# Substitutions in a nanobody designed against a DUF4274 protein

The target was a DUF4274 domain-containing protein from Erysipelotrichaceae, possibly a single domain of it.

Target sequence: MTYEDMQKQIDQYNWDDVFEFVKNLLNEPLCDLALAIKIFYLGDGYGFLINGNSCQNAWNTLMQKLYQDILAGKYKNNHPYEIPLTKVQVYKMKKMNIPPVFYEGYEGD

Starting nanobody: QVQLQESGGGLVQPGGSLRLSCAASGTSFSGFFVGWYRQAPGKERELVASITRRGTADYAESVEGRFTISRDNVKNTLYLQMNSLKPEDTAMYYCRDELRGSWGQGTQVTVSS

Predicted starting complex, target first:
């Protein structure tokens, strides 16, 4: 599966489904930080971060693991990306001391 | 390719209410978030409200407490309930899929006596 195929498939993913496809995609060797961040926000990572939700369900389990994997450096900067957030959202995240990896982006080398 | 169509604009008296709708076709709204923007004549387009797929909403300070954003993921429709309208709310209102950067065509809201 190419990087472009992975991007296309996640853009078409139905987030009301079970998350097996997303978990498999996040474990693909080509999944970099750009794609991991995109998946995080497509799954409503902003809501996850802002609400501090601790409900035990499949969505929270996925998002908690992805959050921790991003912080642990599992995913590398192989492609440039912009943050898919509004200025209001970024401001709120900074006030809450959310780690910068979730809002700083990557312009490439 | 997503196509966005706004509706529900019109002429209303100060203190009145309007409900804007934004329907997406061609595909669903992204799993990300969608927003309402507005642009008054001679001004920059500004964010009014945004909502994530799971319901986390944010509002511009100028409309907080008066406007309510909501989405119906089954109908693939975004709404903006506008109460206590003021002449300053007069603008062209646009919906936007923030991930794809897609814009609608706009619907005019005019608040005048």

The target's site combined helical residues, including Tyr41, Leu42, Tyr46, Asn51 and Lys92, with loops carrying Asp16, Asp44 and the stretch from Glu82 to Thr86. Numbering here is sequential along each chain, rather than following an antibody scheme.

All structures and binding effects were computed, by predicting each complex and scoring its interface, and none was measured. Each trial was built on and compared with the template, the best design up to that point.

## CDR2 and the surface around target Asp44

Trial 1, p.Arg54Phe/p.Asp58Gln, scored far below the starting template. Binder Arg54 had lain against target Asp44 and Trp59, with a backbone hydrogen bond to Asp44. Binder Asp58 had hydrogen-bonded to target Tyr46 and formed a salt bridge with Lys92. The variant had no reliable pose, perhaps because both charges facing oppositely charged partners were gone.

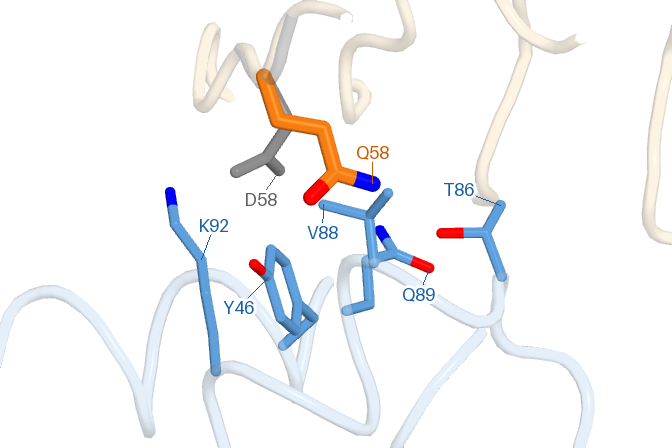
The p.Asp58Gln substitution laid onto the template's pose, with the old side chain gray, the new one orange and target Tyr46, Val88 and Lys92 blue. Dashes in these pictures mark polar contacts in a single prediction; some don't hold up in repeat predictions, and the text doesn't count them.

In trial 2, p.Thr52Ile was predicted to be strongly deleterious. The CDR2 threonine had touched and hydrogen-bonded to target Asp44. Isoleucine is also branched but lacks a hydroxyl, and this template may have depended on that bond, since the variant could not be placed with confidence.

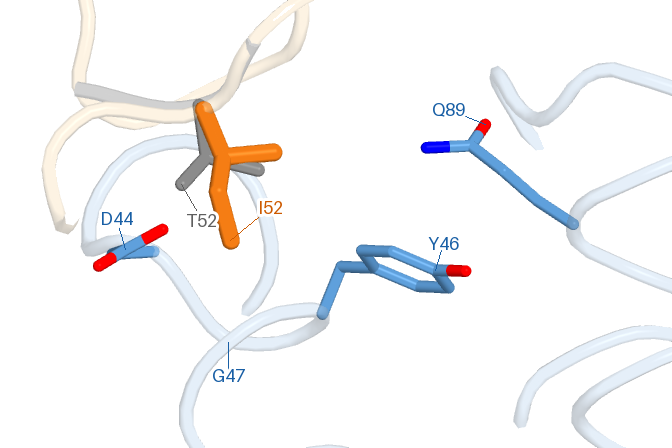
Binder p.Thr52Ile beside target Asp44, Tyr46 and Gly47.

Trial 3 combined p.Ser30Phe/p.Arg53Asn/p.Asp58Gln and was expected to hurt badly. Binder Ser30, in CDR1, had only grazed target Leu42, but Arg53 and Asp58 had formed salt bridges with target Asp16 and Lys92. Neutral amides cannot pair charges in this way, which may explain why no dependable pose emerged.

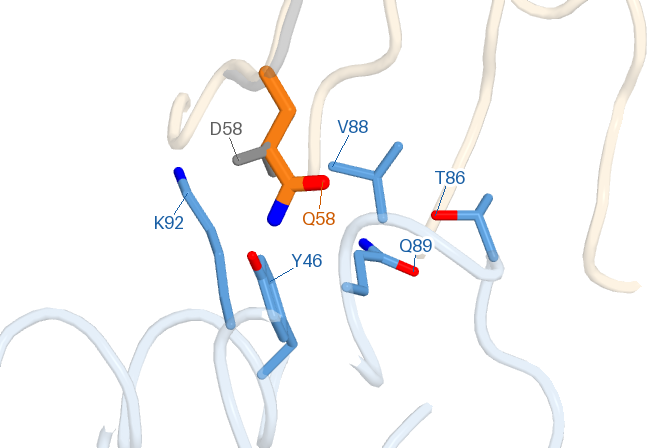
Binder p.Asp58Gln on the template's pose, near target Tyr46, Gln89 and Lys92.

With p.Thr56Leu alone, trial 4 scored well below the template. Binder Thr56 had rested on target Tyr46 and Gly47 while hydrogen-bonding to Asn51. Leucine is larger and cannot make that side-chain bond. The variant's placement was uncertain, but the result suggested that this spot suited a small polar residue.

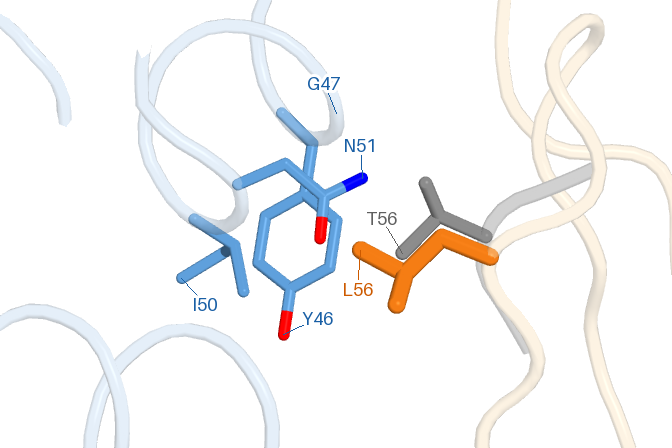
Binder p.Thr56Leu with target Tyr46, Gly47 and Asn51.

Trial 5, p.Arg54Lys/p.Thr56Leu, was predicted to be highly deleterious and gave no trustworthy pose. Lysine kept the binder's positive charge near target Asp44, though without arginine's flat guanidinium group. Because Leu56 had already caused a large drop alone, little could be learned about the lysine.

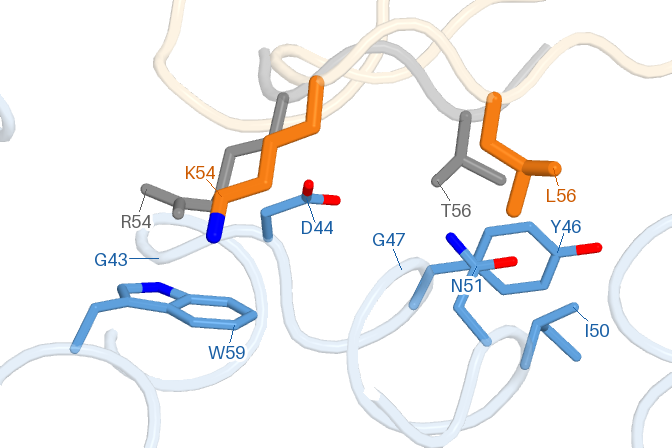
Binder p.Arg54Lys/p.Thr56Leu among target Asp44, Tyr46, Asn51 and Trp59.

The substitutions of trial 6, p.Ser30Thr/p.Arg53Glu/p.Arg54Glu, were expected to hurt considerably. The first was a mild change at the rim. The others put negative charges where the binder's arginines had met target Asp16 and Asp44, so repulsion was a plausible reason for the lack of a convincing pose.

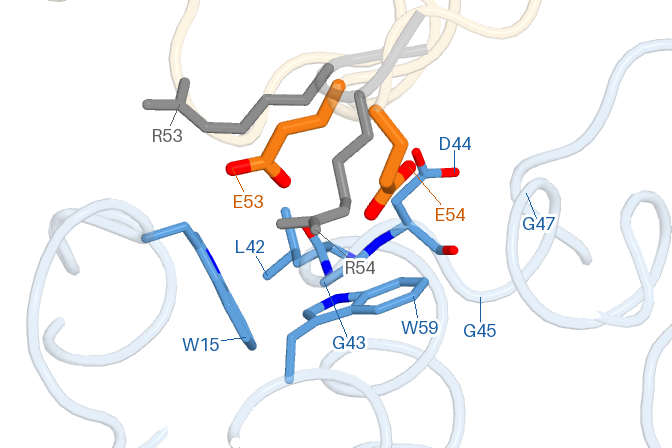
Binder p.Arg53Glu/p.Arg54Glu on the template's pose, near target Trp15, Asp44 and Trp59.

## CDR1 and the neighboring CDR2 positions

Trial 7, p.Phe32Tyr/p.Phe33Trp, scored above the template and replaced it. Binder Tyr32 covered target Tyr41, Leu42 and Pro84, as phenylalanine had. Binder Trp33 lay against target Thr86, whereas Phe33 had also reached Leu85 and Gln89. Binder Arg53 lost its salt bridge to target Asp16, and binder Leu99 its packing against target Leu42. These contacts did not explain the gain, and neither ring could be credited separately.

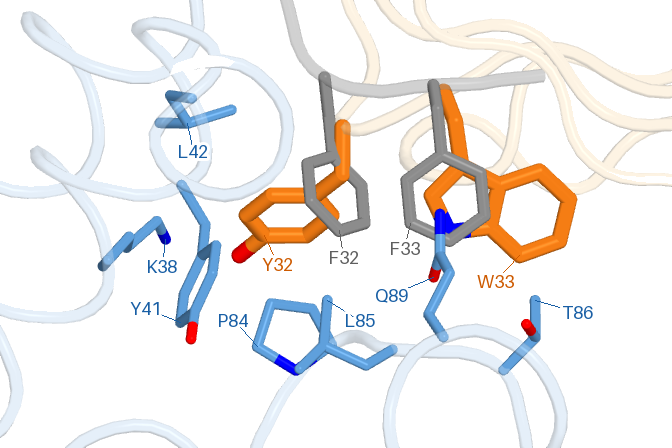
Binder p.Phe32Tyr/p.Phe33Trp against target Tyr41, Leu42, Pro84 and Thr86.

Trial 8 introduced p.Thr56His/p.Asp58Asn, which scored far below the new template and left the pose unresolved. Histidine put a bulky ring where binder Thr56 had bonded to target Asn51. Asparagine kept the shape of binder Asp58, which had touched target Tyr46, Val88 and Lys92, but lacked the charge for the Lys92 salt bridge. Either change could have been responsible.

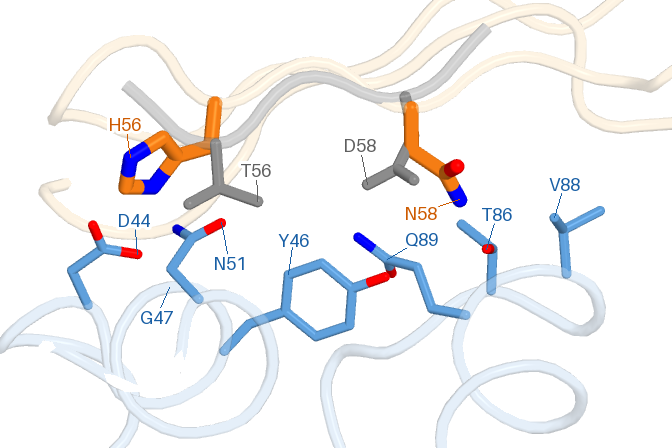
Binder p.Thr56His/p.Asp58Asn near target Tyr46, Asn51 and Val88.

For p.Gly31Trp/p.Tyr32Gln/p.Arg53Asp, in trial 9, the predicted effect was severely deleterious. Binder Gly31 had just brushed target Leu42, Tyr32 had covered the hydrophobic patch there, and Arg53 had leaned on target Trp15. No credible pose was found. Added bulk, a polar group on that patch and an acid near the target's aspartates were all possible causes.

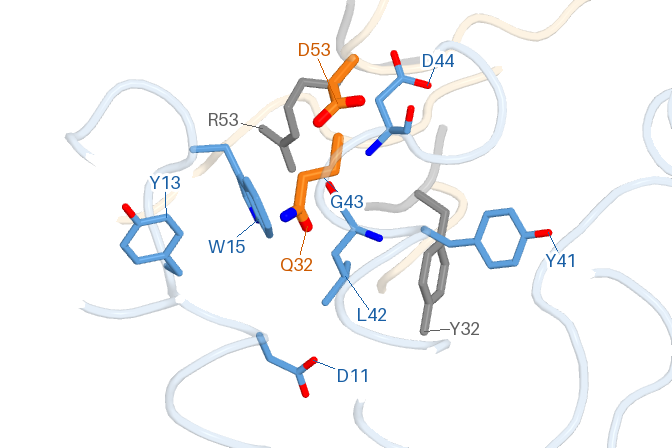
Binder p.Tyr32Gln/p.Arg53Asp on the template's pose, with target Trp15, Tyr41, Leu42 and Asp44.

Trial 10, p.Tyr32Ser/p.Thr52Asn/p.Tyr59Val, was expected to hurt greatly, and its binding mode could not be established. Serine offered little nonpolar surface to target Tyr41, Leu42 and Pro84, a likely cost. Asparagine changed the shape of the residue facing target Asp44, while binder Tyr59 had made only slight contact with target Val88.

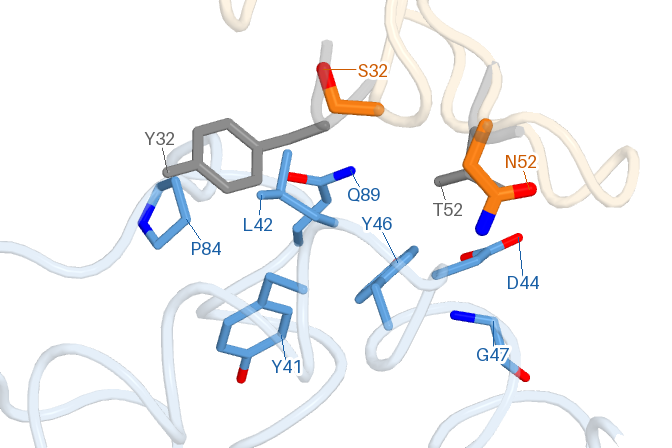
Binder p.Tyr32Ser/p.Thr52Asn on the template's pose, beside target Tyr41, Leu42, Asp44 and Pro84.

In trial 11, p.Gly31Ser/p.Ser50Leu/p.Tyr59Lys scored far below the template. The original binder residues had only skimmed target Leu42, Gln89 and Val88, respectively, so lost contacts hardly explained the absence of a reliable pose. Such peripheral residues may instead have helped shape the binder's loops.

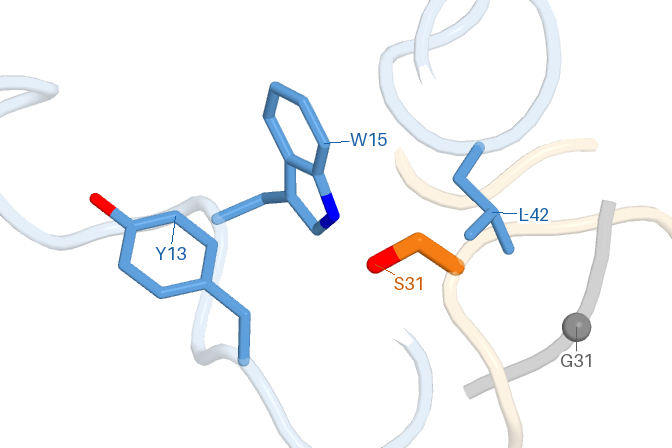
Binder p.Gly31Ser near target Tyr13, Trp15 and Leu42.

## CDR3 and the hydrophobic contacts of CDR1 and CDR2

Trial 12, p.Thr52Ile/p.Glu98Gly/p.Arg100His, was predicted to be beneficial and became the template. Binder Ile52 gave up the hydrogen bond to target Asp44 but packed against both Asp44 and Tyr46. CDR3 positions 98 and 100 had no consistent target contact before or after.

Elsewhere, binder Trp33 gained a hydrogen bond to the backbone of target Pro84, and framework Leu47 reached target Val88. Binder Arg53 added a backbone hydrogen bond to target Asp44, while binder Thr56 lost contact with target Gly47. The same isoleucine had scored poorly in trial 2, so its effect apparently depended on the accompanying CDR1 or CDR3 changes.

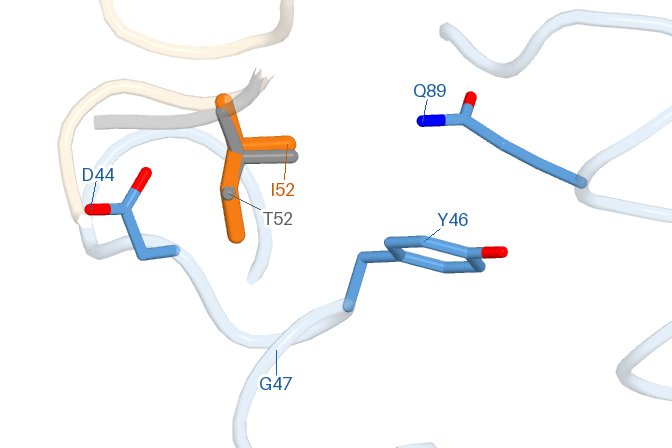
Binder p.Thr52Ile with target Asp44, Tyr46 and Gln89.

The single substitution of trial 13, p.Tyr32Val, was expected to help and was carried forward. Valine met the same target residues as tyrosine: Tyr41, Leu42 and Pro84. Binder Arg53 regained its salt bridge to target Asp16, giving up packing against Trp15 and Asp44 and a hydrogen bond to the Leu42 backbone. The patch thus needed no aromatic ring, and a compact hydrophobic residue may have let the nearby loop settle differently.

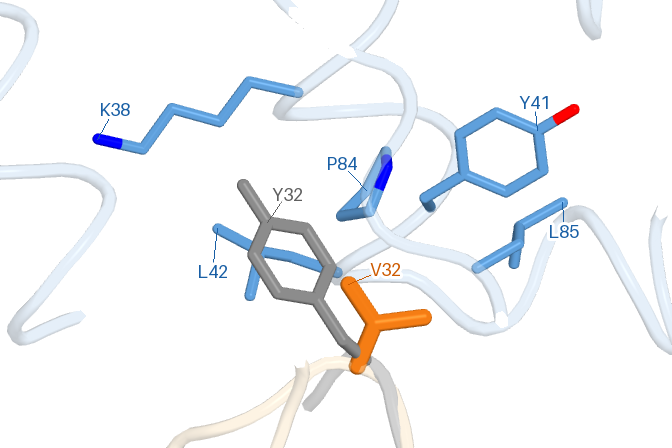
Binder p.Tyr32Val against target Tyr41, Leu42 and Pro84.

Trial 14, p.Trp33Ser/p.Leu99Met, scored far below this template and had no dependable pose. Binder Trp33 had covered target Leu85 and Thr86 and bonded to the Pro84 backbone, a reach that serine could hardly match. That seemed the likelier cause, since binder Leu99 had only grazed the target's Glu82 to Leu85 stretch.

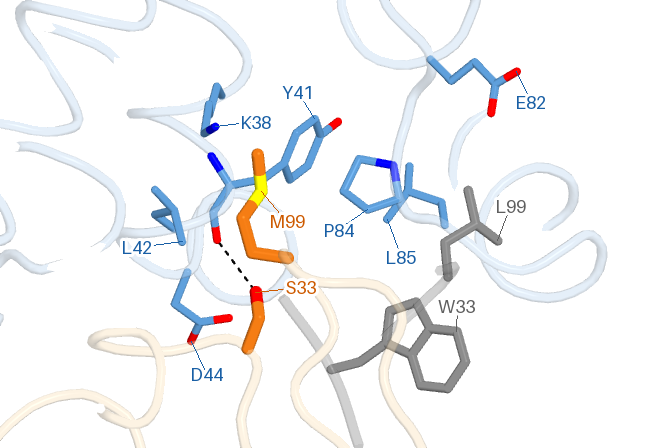
Binder p.Trp33Ser/p.Leu99Met near target Glu82, Pro84 and Leu85.

The pair in trial 15, p.Ser30Pro/p.Leu99Gln, was predicted to be strongly deleterious. Both binder positions had touched the target only lightly, at Leu42 and around Pro84, so contacts did not account for the uncertain pose. Proline may have distorted CDR1, or glutamine may have removed nonpolar support from CDR3.

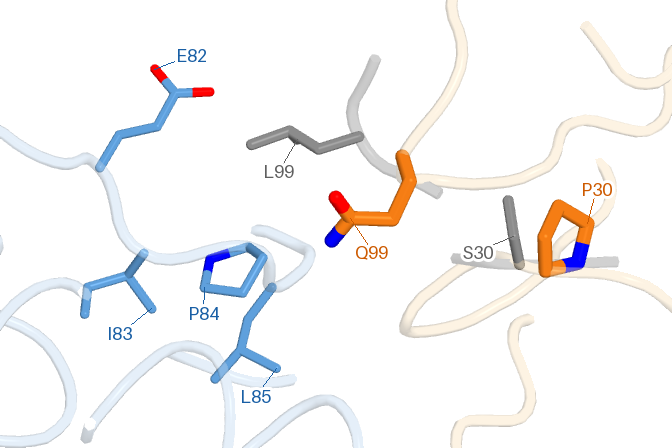
Binder p.Ser30Pro/p.Leu99Gln on the template's pose, with target Glu82, Ile83, Pro84 and Leu85.

Trial 16, p.Val32Ile/p.Ile52Thr/p.His100Tyr, scored far below the template. Binder Ile32 kept valine's partners, and Thr52 restored the hydrogen bond to target Asp44 while still touching Tyr46. Binder Thr56 also regained target Gly47. However, binder His100 had formed a hydrogen bond to target Glu82 in this template, and tyrosine made no lasting contact. Binder Arg53 also lost its backbone bond to target Asp44. Those losses may have outweighed the gains, though no substitution was isolated.

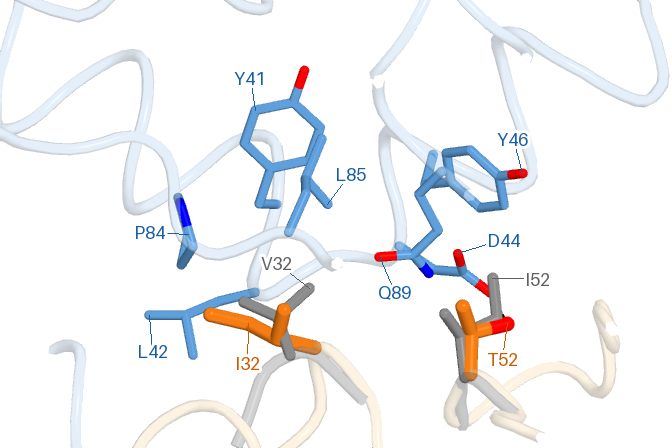
Binder p.Val32Ile/p.Ile52Thr among target Tyr41, Leu42, Asp44 and Tyr46.

In trial 17, p.Val32Ile/p.Trp33Phe/p.Arg54Phe was expected to hurt substantially, and no pose could be trusted. Isoleucine added bulk against the target's Leu42 patch. Phenylalanine at binder position 33 lacked the indole NH that could bond to target Pro84, and at position 54 it removed the positive charge beside target Asp44. Any of these might have contributed.

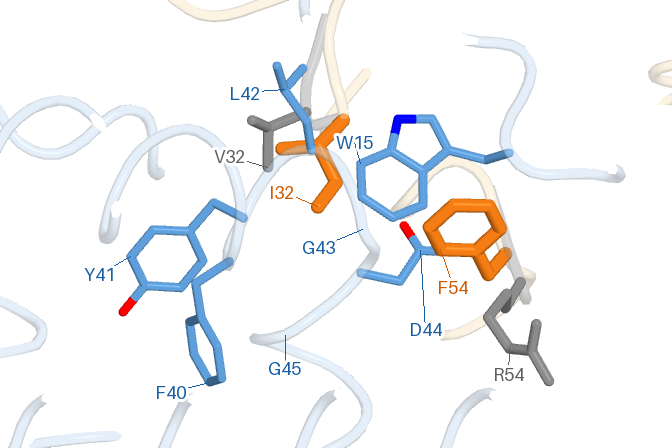
Binder p.Val32Ile/p.Arg54Phe on the template's pose, near target Tyr41, Leu42 and Asp44.

## The interface as a whole

The best design came from trial 13 and carried p.Phe32Val/p.Phe33Trp/p.Thr52Ile/p.Glu98Gly/p.Arg100His relative to the start. It scored far above the starting nanobody, with a confidently predicted interface.

Final nanobody: QVQLQESGGGLVQPGGSLRLSCAASGTSFSGVWVGWYRQAPGKERELVASIIRRGTADYAESVEGRFTISRDNVKNTLYLQMNSLKPEDTAMYYCRDGLHGSWGQGTQVTVSS

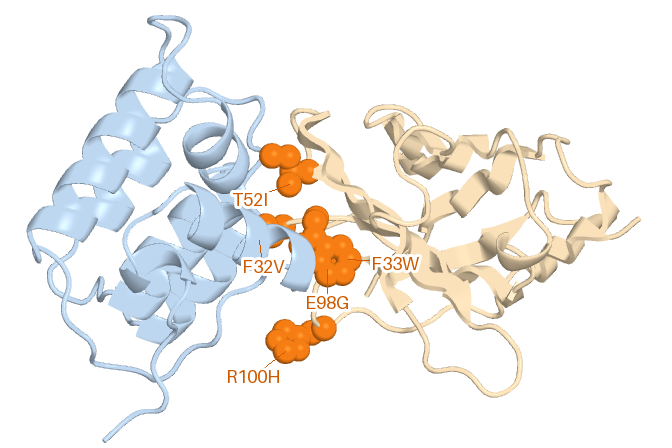
The final complex, with the target pale blue, the binder pale orange and side chains that differ from the start as orange spheres.

The predictions favored a hydrophobic residue at binder position 32, with valine preferred to tyrosine against target Tyr41, Leu42 and Pro84. Beside it, they favored Trp33 along the target's Pro84 to Thr86 loop, with framework Leu47 meeting target Thr86 and Val88. Binder Ile52 suited target Asp44 and Tyr46, but only alongside other changes, and binder His100 offered a hydrogen bond to target Glu82.

In CDR2, the predictions favored keeping the polar pattern: binder Arg53 and Arg54 toward target Asp16 and Asp44, a small Thr56 toward target Asn51, and an acidic Asp58 toward target Tyr46 and Lys92. They argued against leucine at position 56 and, on the weaker evidence of combined substitutions, against neutralizing or reversing those charges, making position 32 polar or shrinking Trp33.